Reading an antibody interface with a cyanobacterial PIN domain protein

The binder covers a patch of helices, loops and a little strand on a PIN domain-containing protein from Cyanobacteriota, where leucines and aromatic residues lie alongside lysines.

Target sequence: MKLLLDTHIWLWYLLGDQRLSSQITTAIADPNTELWLSPISIWETLILAEKRRISLHPDPITWVNLALKTLKTHEAVMNYAIAILNRHISLPHQDPSDRFIVATAIYYGLTLATVDANITSNSAIQTVS

The starting binder is an antibody Fv: VH: QVQLQESGPGLVKPSETLSLTCTVSGFDISGHTIHWVRQAPGKGLEWLGVIDYSGDPYYNTPFTSRLTISVDTSKNQFSLKLSSVTAADTAVYYCARMSKVVLDHWGQGTLVTVSS VL: EIVLTQSPDFQSVTPKEKVTITCRASQSVFINLHWYQQKPDQSPKLLIKHASTLQSGIPSRFSGSGSGTDFTLTINSLEAEDAATYYCQQSYSFSLTFGQGTKLEIK

Here is the predicted structure of the unmutated complex.
């Protein structure tokens, strides 16, 4: 399985947050699962810490660098095609970062780990929740 | 088979540098981090630091001035150097692999005694 | 720094008894707490990951529970080979810490 982690799934796994389902936890822990992460999720994480929505120790930049070393992922590199695809996805949700992550999953042919009901209810998007 | 093996001198004189090697096999080192943990005789486990295959270490705060952790990816070898040692540094030293946030495999450990 | 405090430090036990070991964290570590067994003259061995998940190859008499700050390792029907020191360890922060250990001996 090729699995793209949305930002909260990535954070919850690394922090051991109980909001993470057993199905997603099992999928991430499987040695046969290829994990992917978007640079958008790093940007979002740093914004959340800057707004004090999360607390990362010793500081957000150090935490992100250690997290990327600890849980190895393929970087889902951004490109023009993903940016264009972002605007054509049929989602009621308007959050730009969520649309980028979904467009990334479609572009690279990845299954998206997410709990967002607007995304999981869309049959055009392969998800694990 | 995942294997980690520590090696180095069993005896080090005070004020000198302790130098250890951890040789690993049976897994892709690019997907993991290697941690160093020590245990003084009759005492608990003390985490020293971590490194990835890119050679970027992170150290436990009390050791930042004395500890150097490095990697030679061509030999699948990780190294630990601890400078200015005292009797308090006498311990069994372990290397351990972290996989998906847990230390799932540990080396056999090597005893280092600091004594004149 | 996240401090882990185990209880008891030492326990002398009879085979077939149920043994309970506790670990308390100085702040919430959610479920990022793991348990290790260390037999005399051996390296630590992973028993329980993420508070309650049994590591492959570990006997089912071992179990873990808890979240946040309070965690428990349970050995149902202790066996002679379970004489060892047990450690909890948190990975919530990347500066890892261990509990002080709990030594079990067989009477």
């Amino acid at each position: 399985m090729k699995l793209l982690l949305d930002t909260h799934i990535w954070l919850w796994y690394l922090l051991g947050d109980q909001r993470l389902s057993s199905q997603i936890t099992t999928a991430i822990a499987d040695p046969n699962t290829e994990l992917w992460l978007s640079p958008i999720s790093i940007w979002e994480t740093l914004i959340l810490a800057e707004k004090r929505r999360i607390s990362l120790h010793p500081d957000p930049i150090t935490w992100v660098n250690l997290a990327l070393k600890t849980l190895k992922t393929h970087e889902a590199v951004m490109n023009y095609a993903i940016a264009i695809l972002n605007r054509h996805i049929s989602l009621p949700h308007q959050d730009p970062s969520d649309r980028f992550i979904v467009a990334t999953a479609i572009y690279y042919g990845l299954t998206l780990a997410t709990v967002d009901a607007n995304i999981t209810s869309n049959s055009a998007i392969q998800t694990v929740s | 088979q995942v294997q980690l093996q520590e090696s180095g001198p069993g005896l080090v004189k005070p004020s000198e540098t302790l130098s250890l090697t951890c040789t690993v096999s049976g897994f892709d080192i690019s997907g993991h981090t290697i941690h160093w943990v020590r245990q003084a005789p009759g005492k608990g486990l003390e985490w020293l630091g971590v490194i990835d295959y890119s050679g970027d270490p992170y150290y436990n705060t009390p050791f930042t001035s004395r500890l150097t952790i490095s990697v030679d990816t061509s030999k699948n070898q990780f190294s630990l150097k601890l400078s200015s040692v005292t009797a308090a540094d006498t311990a069994v030293y372990y290397c351990a692999r972290m996989s998906k946030v847990v230390l799932d495999h540990w080396g056999q450990g090597t005893l280092v005694t600091v004594s004149s | 720094e996240i401090v882990l405090t185990q209880s008891p430090d030492f326990q002398s036990v009879t085979p077939k008894e149920k043994v309970t070991i506790t670990c308390r964290a100085s702040q919430s570590v959610f479920i990022n707490l793991h348990w290790y067994q260390q037999k005399p003259d051996q390296s630590p061995k992973l028993l329980i990951k993420h508070a309650s998940t049994l590591q492959s190859g570990i006997p089912s008499r071992f179990s873990g529970s808890g979240s946040g700050t309070d965690f428990t390792l349970t050995i149902n029907s202790l066996e002679a080979e379970d004489a060892a020191t047990y450690y909890c360890q948190q990975s919530y922060s990347f500066s890892l810490t261990f509990g002080q250990g709990t030594k079990l001996e067989i009477k």

The prefixes H: and L: mark the binder's heavy and light chains, each numbered sequentially, and residues without a prefix belong to the target. All structures and outcomes here are computed rather than measured, so real binding may differ. Each design alters the template, meaning the best design so far.

Q: In CDR-L3, L:Phe94 rests against Trp63, Leu66, Ala67 and Thr70. What does L:F94Y do?

A: The design ranks far lower, and no reliable binding pose is predicted. This largely hydrophobic helix face probably has trouble accommodating the added hydroxyl.

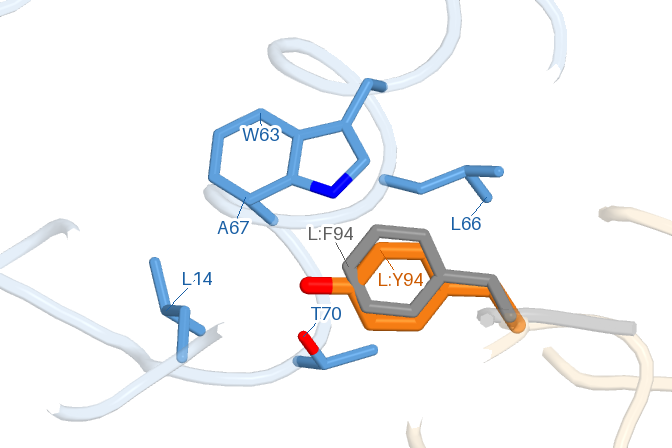
L:F94Y beside Trp63, Leu66, Ala67 and Thr70, with the old side chain gray, the new one orange and target residues blue. Throughout, dashed lines are the polar contacts of just the one model drawn; the text follows the consensus of the predictions, so the two can differ.

Q: H:His32, in CDR-H1, has no consistent contact with the target. How does H:H32Y fare?

A: It ranks higher and becomes the template. The tyrosine only grazes Lys72, but H:Lys100 gains packing against Ala29 and hydrogen bonds to the backbones of Asp30 and Thr33, while L:Phe30 leaves Asp17. The benefit may be indirect, through better seating of CDR-H3.

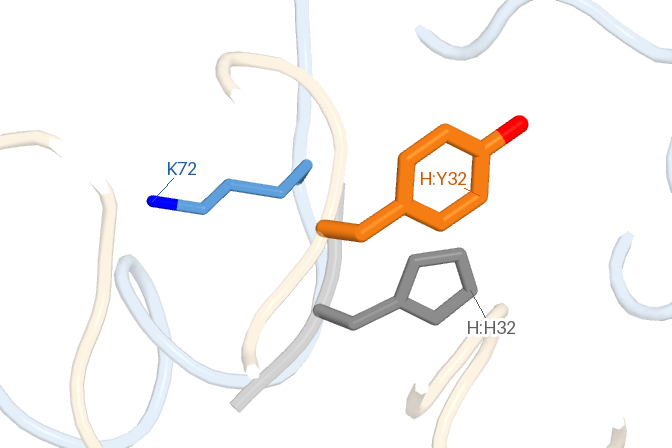
H:H32Y shown with Lys72.

Q: L:F94S puts serine in place of the ring that meets Trp63, Leu66, Ala67 and Thr70. What follows?

A: The change is expected to hurt. Serine reaches only Leu66, and new hydrogen bonds from H:Thr33 to Lys69 and H:Val101 to Thr70 apparently cannot replace the lost hydrophobic packing.

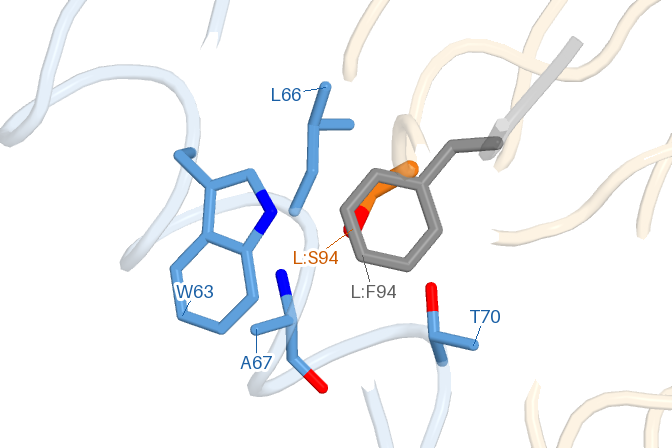
L:F94S shown with Trp63, Leu66, Ala67 and Thr70.

Q: H:Gly31, in CDR-H1, just brushes Lys72. What happens with H:G31R?

A: This design ranks higher and is the new template. Arginine hydrogen-bonds to the Thr73 backbone and lies against His74, so its length probably lets it engage a stretch of loop beyond glycine's reach.

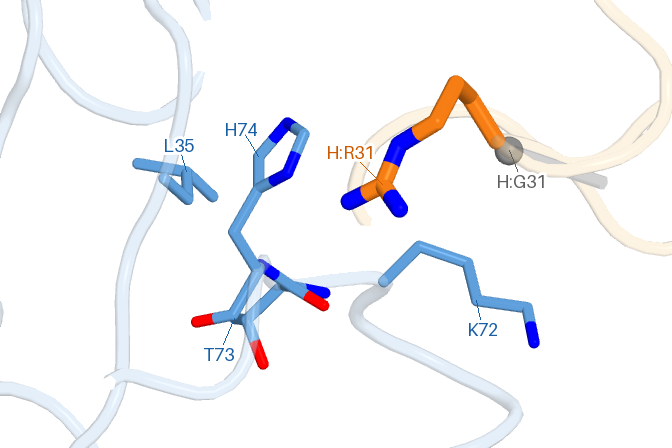
H:G31R near Lys72, Thr73 and His74.

Q: In CDR-L1, L:Ile31 touches Gly16 and Gln18 and shares a backbone-to-backbone hydrogen bond with Gly16. How does L:I31R compare?

A: It ranks about the same, and the template stays. Arginine keeps the backbone bond and the Gln18 contact. Gains elsewhere, including L:His50 meeting Tyr13 and Thr25, may offset packing lost at Gly16 and Thr70.

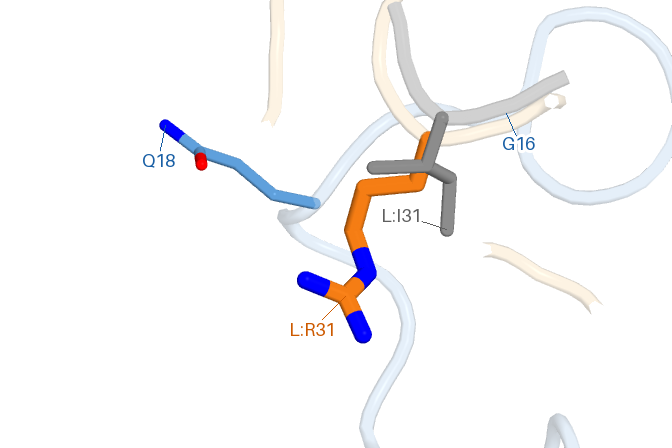
L:I31R beside Gly16 and Gln18.

Q: H:Asp52, in CDR-H2, forms a salt bridge with Lys72. What is the effect of H:D52N?

A: It is expected to hurt badly, leaving no dependable model of the complex. Asparagine is nearly the same size but neutral, which suggests that the negative charge matters beside these lysines.

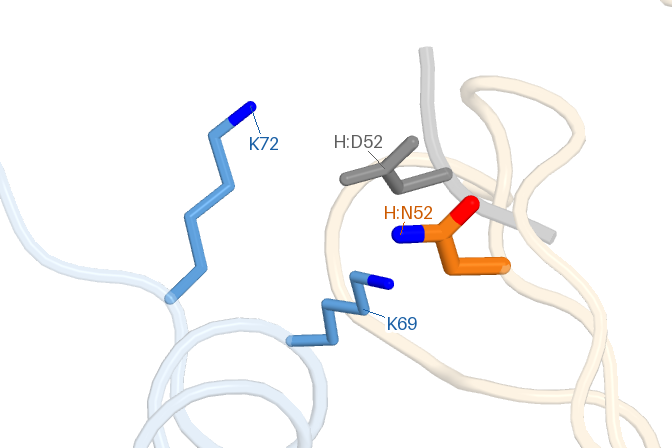
H:D52N shown with Lys69 and Lys72.

Q: H:Thr33, in CDR-H1, sits against Lys69. Where does H:T33F rank?

A: Far lower, and the binder cannot be placed with confidence. A phenyl ring may be too bulky for the space threonine occupies.

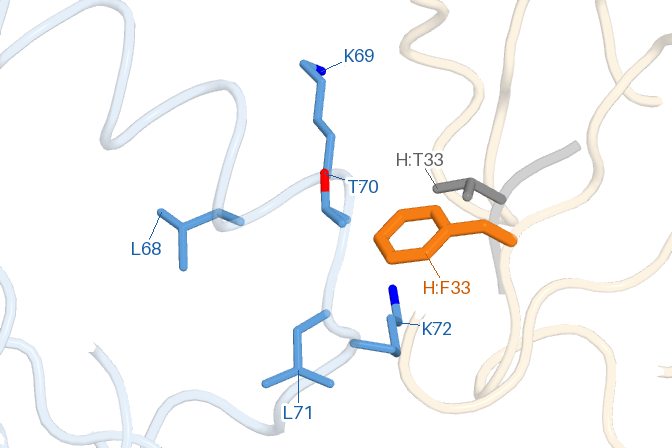
H:T33F beside the target stretch from Leu68 to Lys72.

Q: H:T33D gives that same neighbor of Lys69 a negative charge. How does it fare?

A: The design ranks far lower, although aspartate forms a salt bridge with Lys72. L:Ser67 gains contact with Gln18, while H:Met98 loses Thr70. The cost of burying another carboxylate near H:Asp52 may outweigh the new pairing.

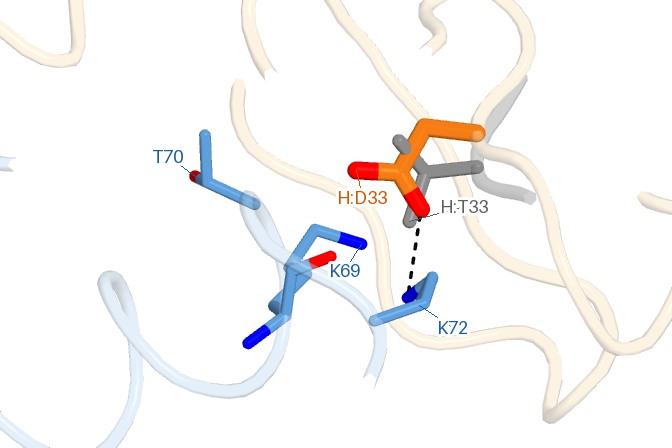
H:T33D near Lys69, Thr70 and Lys72.

Q: What about H:T33R, which replaces the threonine against Lys69 with a positive residue?

A: This too ranks far lower, with no trustworthy pose. Arginine's bulk and repulsion from the lysines could both contribute. Taken together, the replacements suggest a position suited to a small, neutral side chain.

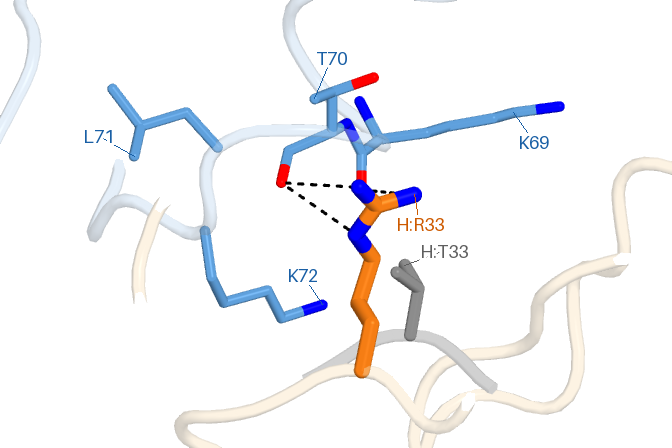
H:T33R shown with Lys69, Thr70, Leu71 and Lys72.

Q: H:Arg31 bonds to the Thr73 backbone and leans on His74. What does H:R31K do?

A: It is expected to hurt. Lysine only skims Glu34, Lys72 and His74. Since the charge is unchanged, arginine's advantage probably lies in its flat, hydrogen-bonding guanidinium group.

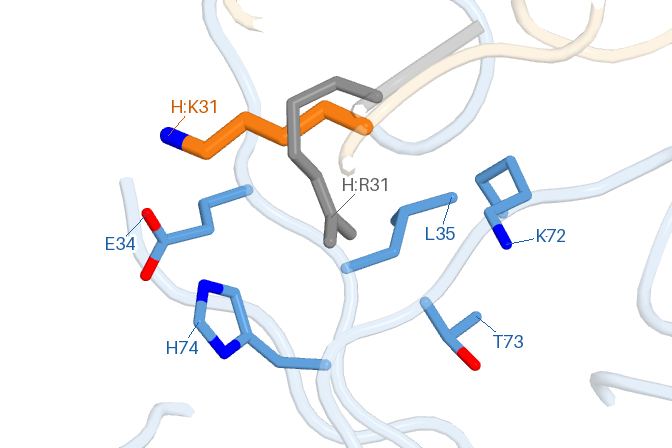
H:R31K near Glu34, Lys72, Thr73 and His74.

Q: L:I31Y brings a ring to the position that bonds to Gly16 and contacts both Gly16 and Gln18. What is the result?

A: The design ranks lower. Tyrosine still meets Gln18 but loses Gly16, backbone bond included. Other contacts shift in both directions, with H:Arg31 leaving His74, so the ring may nudge the binder out of position.

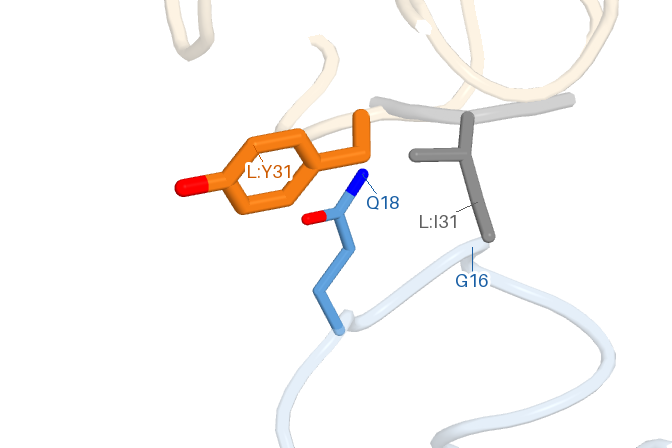
L:I31Y beside Gly16 and Gln18.

Q: In CDR-H2, H:Asp56 lies against Lys69 and forms a salt bridge with it. How does H:D56Y compare?

A: It ranks below the template. Tyrosine holds Lys69 only through a hydrogen bond from its own backbone. Losing the charge pair probably costs more than L:His50 recovers at Tyr13 and Thr25.

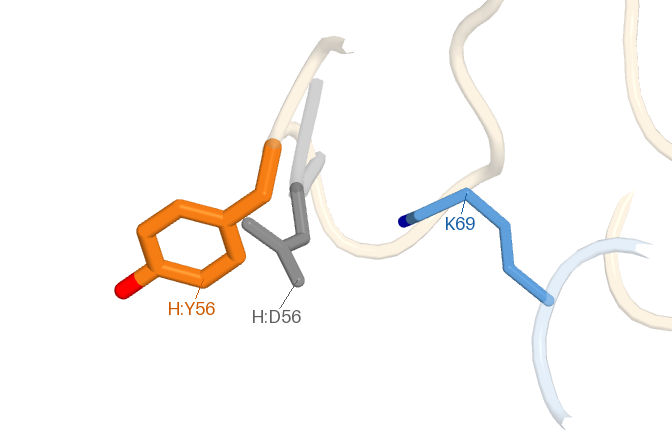
H:D56Y shown with Lys69.

Q: L:Phe30, in CDR-L1, rests on Gly16. What happens when L:F30G removes its side chain?

A: The change is expected to help greatly, and it enters the template. Glycine hardly contacts Leu15 and Gly16, but L:Asn32 now packs against Gly16 and hydrogen-bonds to the Tyr13 backbone, and L:His50 also bonds to Tyr13. Some packing at Thr70 and Gln18 is lost. Less bulk or more backbone freedom may let the neighboring residues settle onto the target.

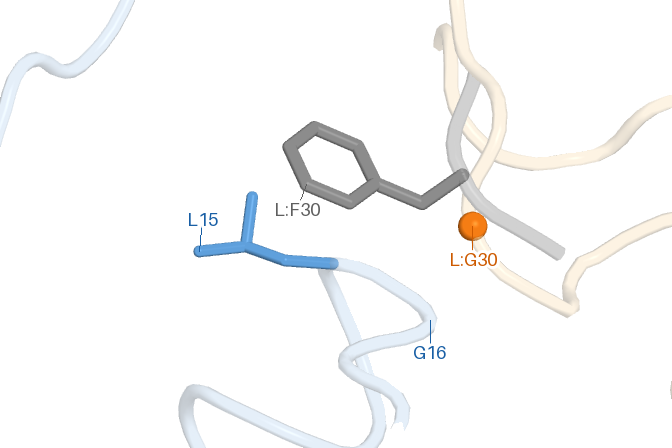
L:F30G beside Leu15 and Gly16.

Q: In CDR-H3, H:Lys100 hydrogen-bonds to the backbones of Ile28, Asp30 and Thr33 and packs among Ile28, Ala29, Leu35 and Leu71, while its own backbone bonds to Tyr13. Where does H:K100N rank?

A: Much lower. Asparagine retains the bonds to Tyr13 and Ile28 and the Leu71 contact, but loses the rest. It seems too short, and it lacks the positive charge that suits a cluster of backbone carbonyls.

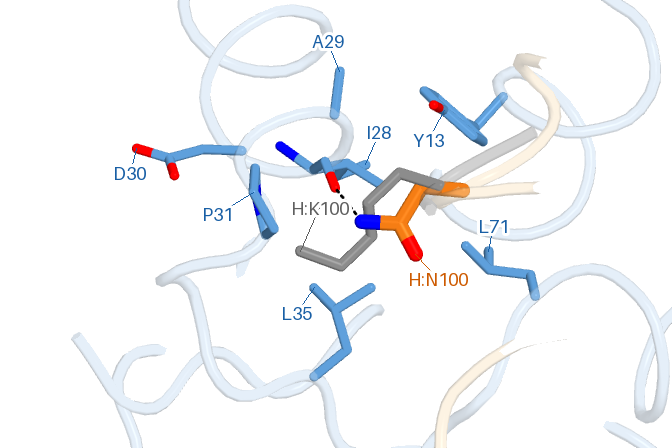
H:K100N among Tyr13, Ile28, Ala29, Asp30, Leu35 and Leu71.

Q: L:Ile31 now touches only Gly16, through packing and the backbone bond. What does L:I31T do?

A: The ranking is essentially unchanged, so isoleucine stays. Threonine keeps the bond without the packing, and H:Lys100 loses its bond to Tyr13. As with arginine and tyrosine, the outcome appears to follow whether the Gly16 backbone bond survives.

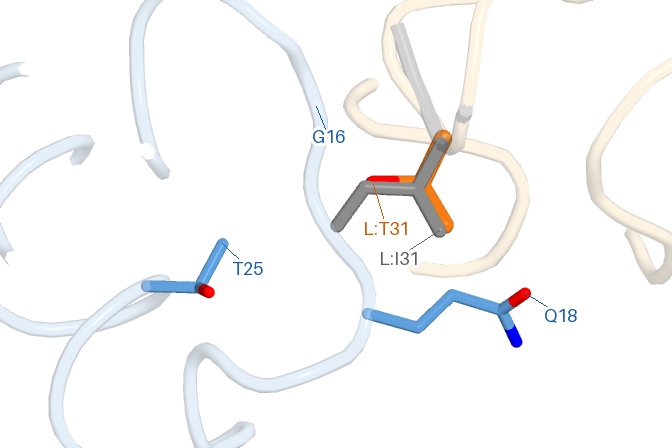
L:I31T near Gly16, Gln18 and Thr25.

The best design carries H:H32Y, H:G31R and L:F30G. It ranks far higher than the start, and its interface is predicted with confidence.

Its sequence: VH: QVQLQESGPGLVKPSETLSLTCTVSGFDISRYTIHWVRQAPGKGLEWLGVIDYSGDPYYNTPFTSRLTISVDTSKNQFSLKLSSVTAADTAVYYCARMSKVVLDHWGQGTLVTVSS VL: EIVLTQSPDFQSVTPKEKVTITCRASQSVGINLHWYQQKPDQSPKLLIKHASTLQSGIPSRFSGSGSGTDFTLTINSLEAEDAATYYCQQSYSFSLTFGQGTKLEIK

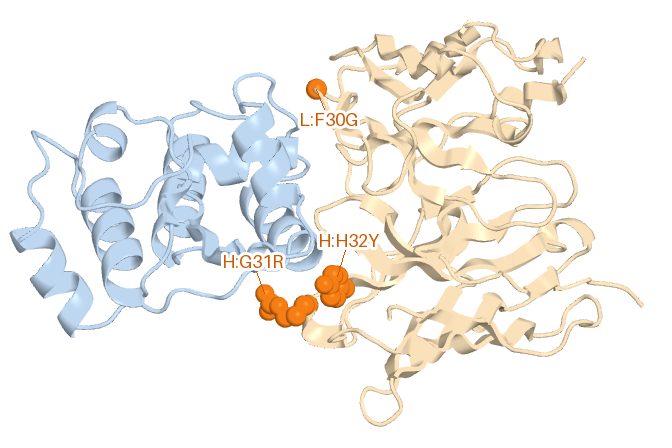
The whole final complex, with the target pale blue, the binder pale orange and side chains that differ from the start as orange spheres.

On the heavy chain, the predictions favor a long, positive H:Lys100 reaching the target backbone around Ile28 to Thr33, and acidic H:Asp52 and H:Asp56 paired with Lys72 and Lys69. They also prefer small, neutral H:Thr33, arginine at H:31 against His74, and tyrosine at H:32.

On the light chain, they favor hydrophobic L:Phe94 on the helix bearing Trp63, and glycine at L:30, with L:Asn32 and L:His50 bonding to Tyr13. L:31 tolerates side chains that preserve its backbone bond to Gly16. The changes to avoid, by these predictions, are neutralizing either aspartate, shortening H:Lys100, adding bulk or charge at H:33, and placing a hydroxyl at L:94 or a tyrosine at L:31.